# Side-chain recognition between a minibinder and a YdhG-like protein

A tryptophan on a helix, with tyrosines for neighbours, marks the binding site on this target, a bacterial YdhG-like domain-containing protein. Its partner is a 68-residue minibinder. Every structure here is a prediction, and every binding outcome is deduced from those models without measurement.

Target sequence: MKIDAASPNEYISQLPEDRKTVISKLRQIILDNIPNGFEETMSYGMIGYVIPHSTYPAGYHCDSKLPLPFLNLASQKNYIAIYHSGIYADKGLHDWFVEEFIKETGKKPDMGKSCIRFKDLNKIPYELIKSLVGKISPQEWIRMYESRGSRS

Starting binder: ETPEQLFKKKLIYFAEHQFEYKAIREGVPKEKAEEVLISILHELLKDNDINVTYEEAAEIYRKHKASQ

The binder's first helix runs from target Y44 past Y60 to the tryptophan, W141, and nearby Y88. Its second helix meets target K113, R117 and Y79. Mutations always refer to the binder, and each variant is built from, and compared with, the best design so far.

## N48->Q

N48->Q, at the end of helix 2, increases predicted affinity and is carried forward. Asparagine only grazes target M1 and K2, whereas glutamine hydrogen-bonds to target Q76, probably because its extra methylene brings the amide within reach.

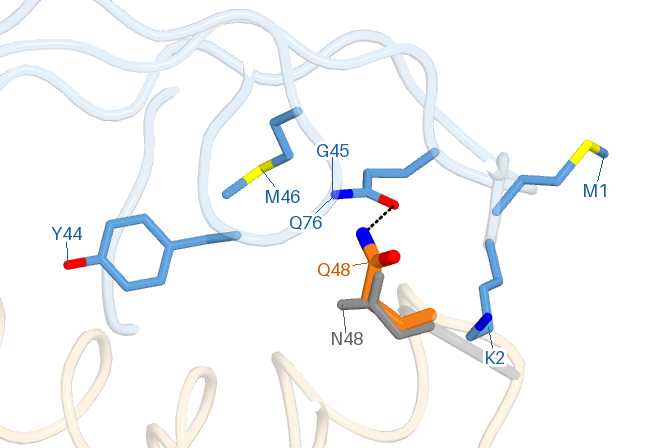
N48->Q near target M1, K2 and Q76, with the old side chain gray, the new one orange and target residues blue. Throughout, dashed lines are the polar contacts of just the one model drawn; the text counts only contacts that most of the models share.

## E20->L/R25->K/Q48->S

E20->L/R25->K/Q48->S greatly underperforms in silico. On helix 1, leucine still touches target R148 but cannot keep the salt bridge. Lysine retains target H94 while losing arginine's contacts with Y88, K91 and the I87 backbone. Serine trades target Q76 for a backbone bond to K2. Any of these losses may contribute.

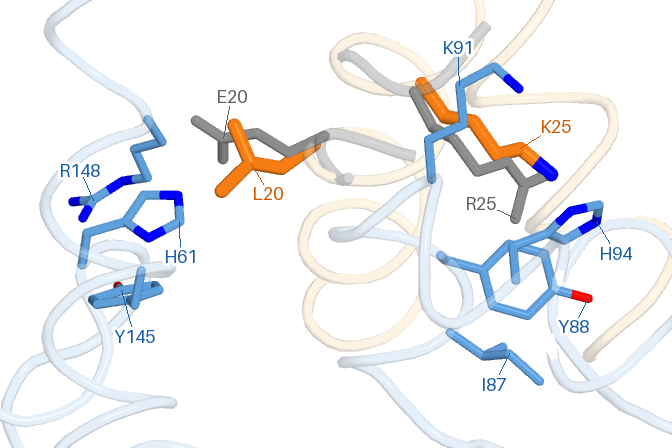
R25->K and E20->L beside target Y88, H94 and R148.

## F14->Q

With F14->Q, predicted binding is much weaker. The helix 1 phenylalanine nestles among target Y44, M46, N72 and Y83; glutamine leaves them and merely brushes Y60 and S114. A polar amide seems a poor substitute in this largely hydrophobic patch.

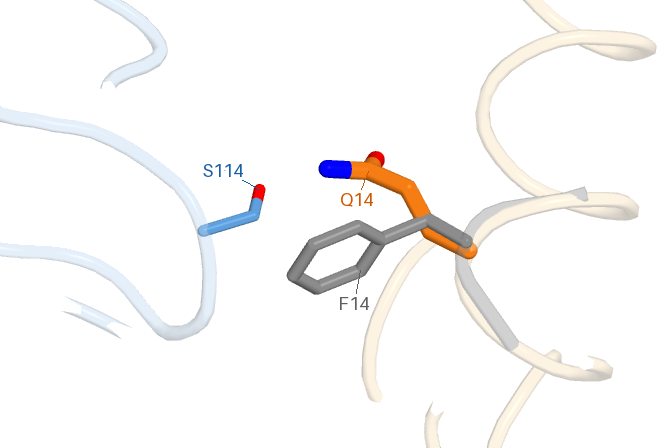
F14->Q near target S114, with the old binder laid onto the new pose.

## F14->M/E16->F/Q18->S

F14->M/E16->F/Q18->S is far inferior by the score. Methionine keeps target Y44, M46 and Y83 but misses N72, the new phenylalanine rests against target C62, and serine loses the hydrogen bond to the target's S114 backbone. Position 14 may need a ring as well as hydrophobicity, although the accompanying mutations leave this uncertain.

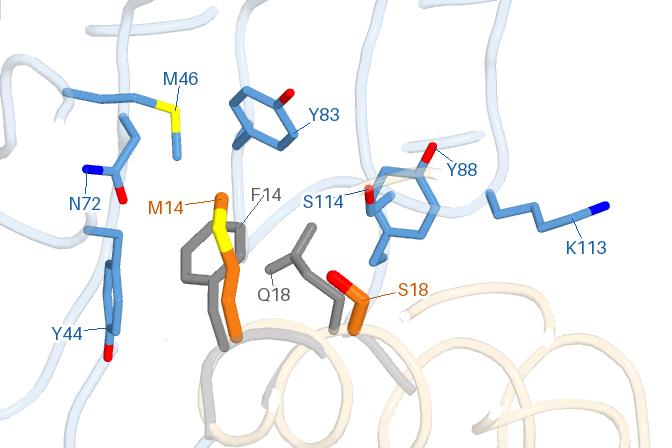
F14->M and Q18->S among target Y44, M46, N72, Y83 and S114.

## D47->E

D47->E leaves predicted affinity about the same and is not kept. Both helix 2 acids hydrogen-bond to target Y79, and the longer glutamate adds bonds to Q76 and Y83. Binder Q18 and E43 meanwhile lose bonds to the target backbone, perhaps cancelling the gain.

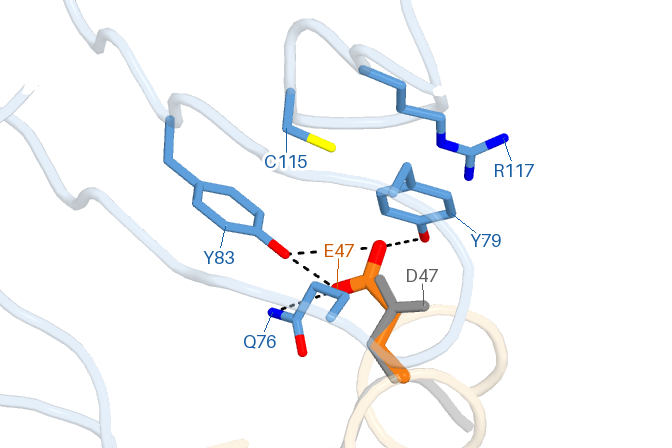
D47->E beside target Q76, Y79 and Y83.

## Y13->L/K22->I/D49->E

Y13->L/K22->I/D49->E is predicted to destabilize the complex. Leucine preserves tyrosine's contacts with target Y60, C62 and D63, and isoleucine engages Y88 and K113 more fully than lysine. However, the binder's loop residue 49 loses its bond to the target's K2 backbone, and binder H17 parts from target W141. These losses may outweigh the added packing.

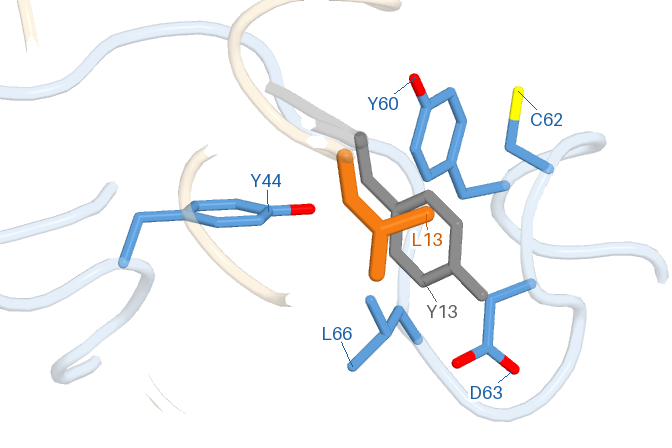
Y13->L against target Y60, C62 and D63.

## H17->Y

H17->Y, on helix 1, is roughly level by the score and is set aside. Histidine lies against target Y60, P69 and W141 and hydrogen-bonds to S85. Tyrosine also reaches L68 and Y145, bonding instead to W141 and the P69 backbone. Binder Q18 loses its bond to target S114, which may offset the richer contacts.

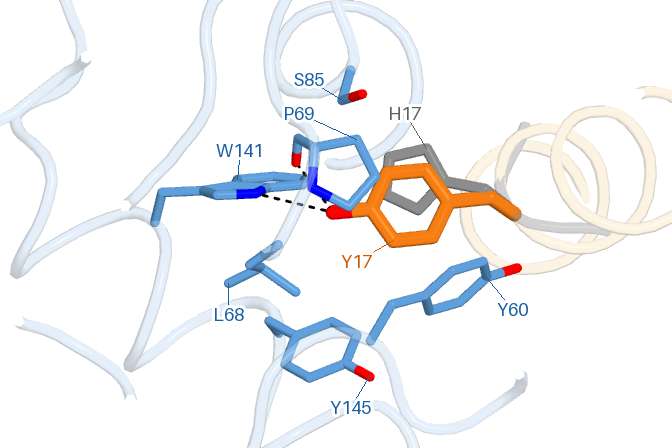
H17->Y among target Y60, P69, S85, W141 and Y145.

## E43->Y

E43->Y sharply decreases predicted affinity. The helix 2 glutamate forms a salt bridge with target R117 and a hydrogen bond to the K113 backbone. The variant cannot be placed reliably on the target, so its contacts are unknown; lost charge and added bulk are both plausible causes.

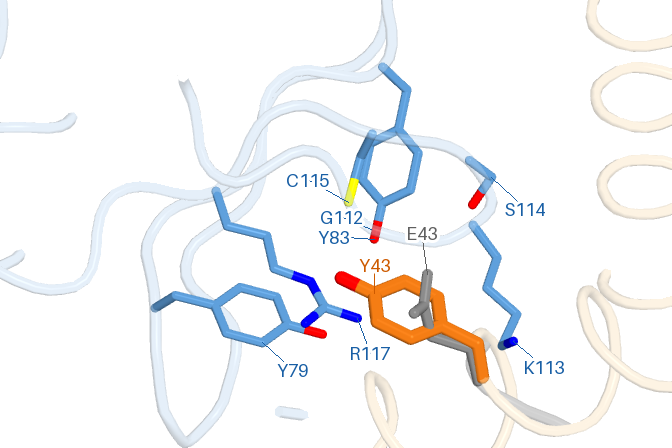
E43->Y near target K113 and R117, with the variant laid onto the earlier design's pose.

## Y13->D/H17->F/E20->L

Predicted binding is weaker with Y13->D/H17->F/E20->L. Aspartate gives up packing against target C62 and D63, and leucine removes the salt bridge to R148. Phenylalanine gains target Y145 but lacks histidine's hydrogen bonds. The individual effects cannot be separated here.

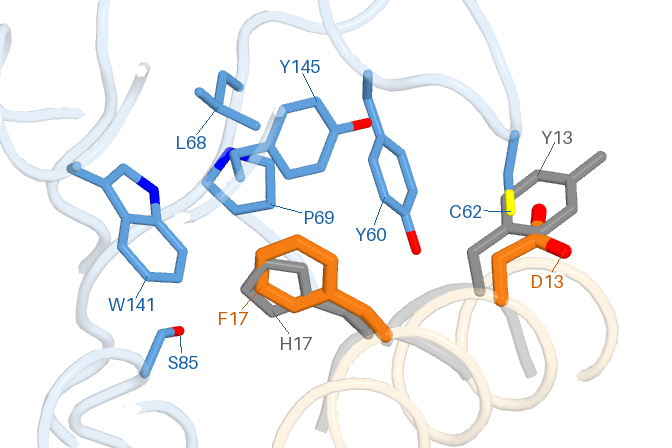
H17->F and Y13->D near target Y60, C62, W141 and Y145.

## Y13->L/H17->F/Q18->N

Y13->L/H17->F/Q18->N outperforms the best design so far in silico and replaces it. Leucine holds target C62 and D63 and adds packing against Y60. Phenylalanine forfeits the hydrogen bond to target S85 but reaches Y145, while asparagine touches S114 without glutamine's bond to its backbone.

Y13->L and H17->F each also occur in an inferior variant, so the outcome appears to depend on the combination.

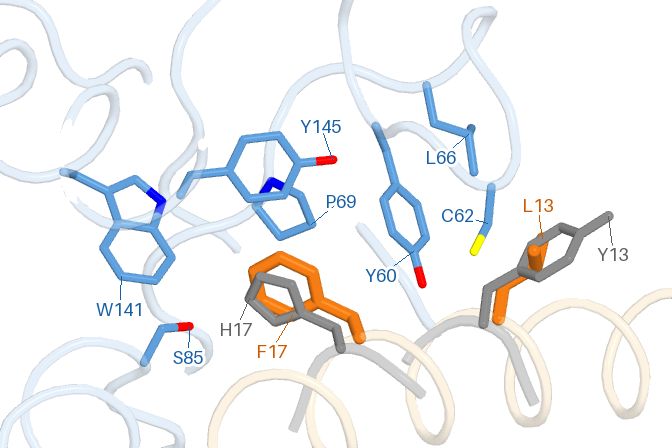
H17->F and Y13->L near target Y60, C62, P69 and Y145.

## F17->W/E20->M/I24->M

F17->W/E20->M/I24->M is predicted to stabilize the complex, and all three mutations are kept. Tryptophan maintains the aromatic contacts, adds target L68 and restores a hydrogen bond to S85, plausibly combining the merits of phenylalanine and histidine. Methionine 20 extends from target R148 to H61 and Y145, while position 24 still touches R148. No single mutation can claim the gain.

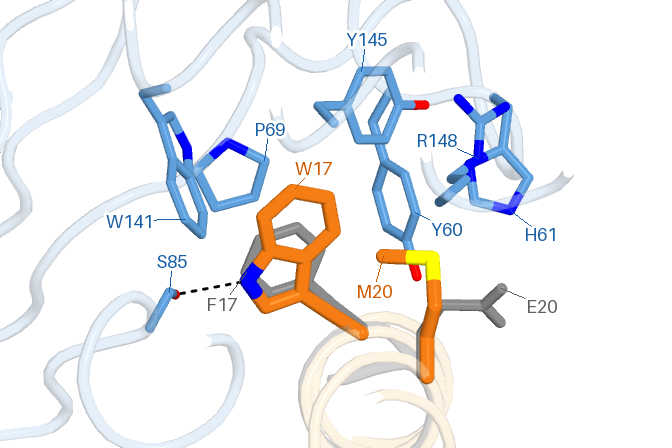
F17->W and E20->M among target H61, S85, W141, Y145 and R148.

## Y21->V

Y21->V is superior by the score and is carried forward. The smaller helix 1 residue keeps target Y88 and A89 and exchanges W141 for S85. Binder M24 now reaches target W141 and M144, which suggests that removing the ring lets a neighbour settle closer.

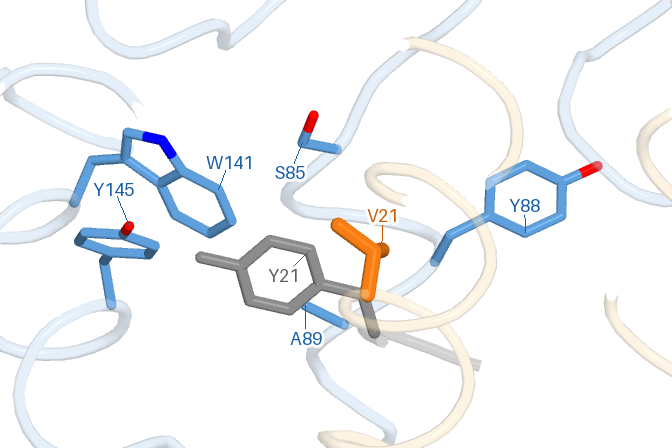
Y21->V beside target S85, Y88, A89 and W141.

## E43->Y with the revised first helix

In this background, E43->Y underperforms severely in silico. It removes the carboxylate that engages target R117 and the K113 backbone, and again no trustworthy pose emerges. The changes along helix 1 apparently cannot compensate.

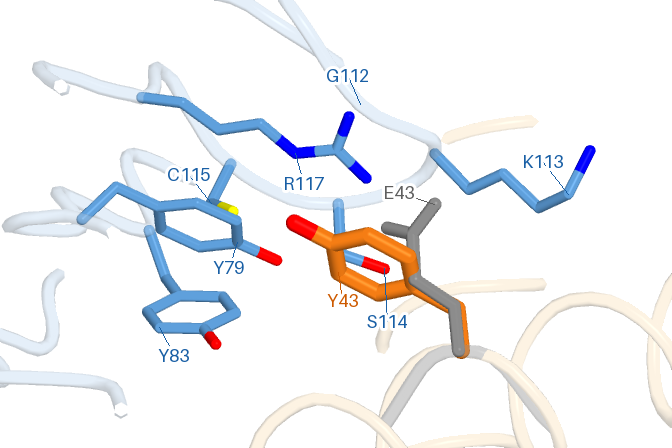
E43->Y beside target K113 and R117, with the variant superimposed on the earlier design's pose.

## S39->D

S39->D makes little difference to predicted binding and is not adopted. The helix 2 serine already touches target K113. Aspartate adds a salt bridge to it, but binder I40 loses contact with the same lysine, possibly an even trade.

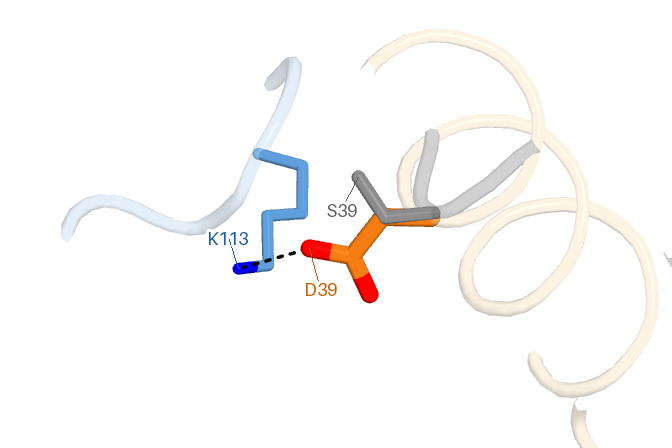
S39->D next to target K113.

## K10->F/L13->Y/M24->I

Predicted affinity decreases steeply with K10->F/L13->Y/M24->I. Where lysine skims target Y44, phenylalanine engages Y44, M46 and Y83. The binder shifts and its F14 loses target Y44 and M46, suggesting that the two rings compete for one patch. Tyrosine lacks leucine's backbone bond to target Y60, and isoleucine surrenders A89, W141 and M144.

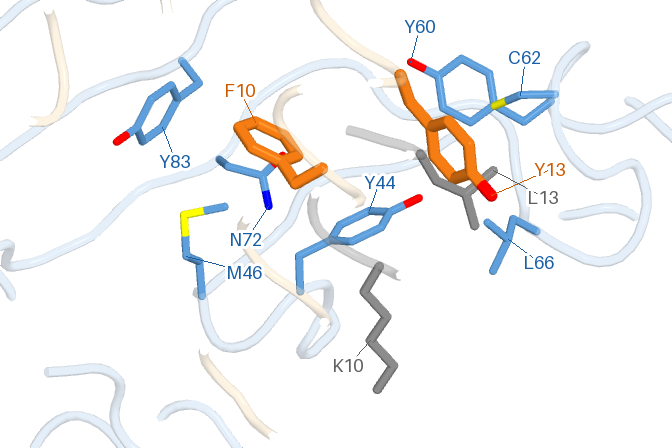
L13->Y and K10->F near target Y44, M46, Y60 and Y83.

## N18->Q/V21->L/M24->I

N18->Q/V21->L/M24->I performs about equally in silico and is not retained. Either amide at position 18 touches target S114. Leucine gains target W141 as isoleucine loses W141 and M144, so packing seems mostly to be redistributed.

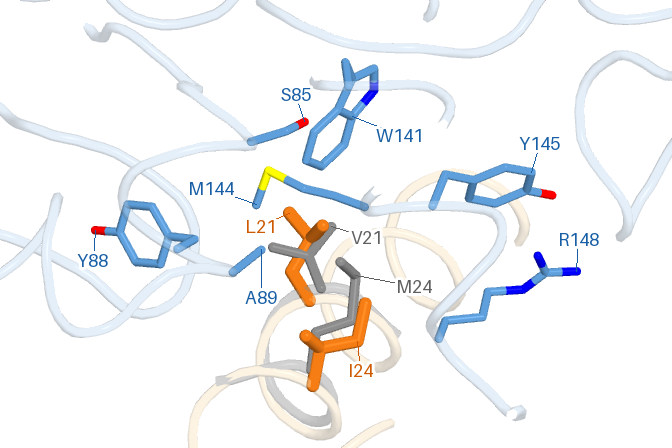
V21->L and M24->I among target Y88, A89, W141 and M144.

## The final design

The best design overall carries Y13->L/H17->W/Q18->N/E20->M/Y21->V/I24->M/N48->Q. Its predicted binding is far stronger than that of the starting binder, and its interface is modelled with confidence.

Final binder: ETPEQLFKKKLILFAEWNFMVKAMREGVPKEKAEEVLISILHELLKDQDINVTYEEAAEIYRKHKASQ

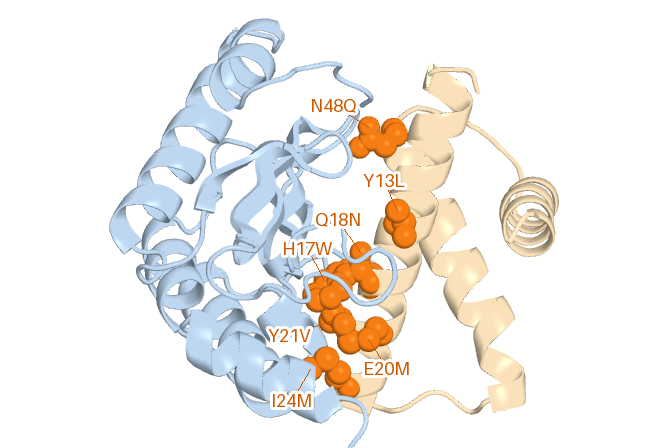
The whole final complex, with the target pale blue, the binder pale orange and side chains that differ from the start as orange spheres.

## What this target wants from a binder

The predictions favor a largely hydrophobic face on helix 1 with two aromatic anchors. Phenylalanine at position 14 suits target Y44, M46 and Y83. Tryptophan at 17, though introduced only in combination, fits among target Y60, P69, W141 and Y145 while bonding to S85. Around these anchors, the favored set is leucine at 13, a small valine at 21, and flexible methionines at 20 and 24.

Polar contacts complete the modelled interface: glutamate at 43 for target R117 and K113, either acid at 47 for target Y79, and glutamine in preference to asparagine at 48. Arginine at 25 lies along target Y88 to H94, although its contribution is never isolated.

The predictions argue against glutamine at 14 and tyrosine at 43 and, less certainly, against a competing ring at 10. Extra hydrogen bonds or salt bridges bring no clear benefit at 39 or 47, where other contacts are lost as they form.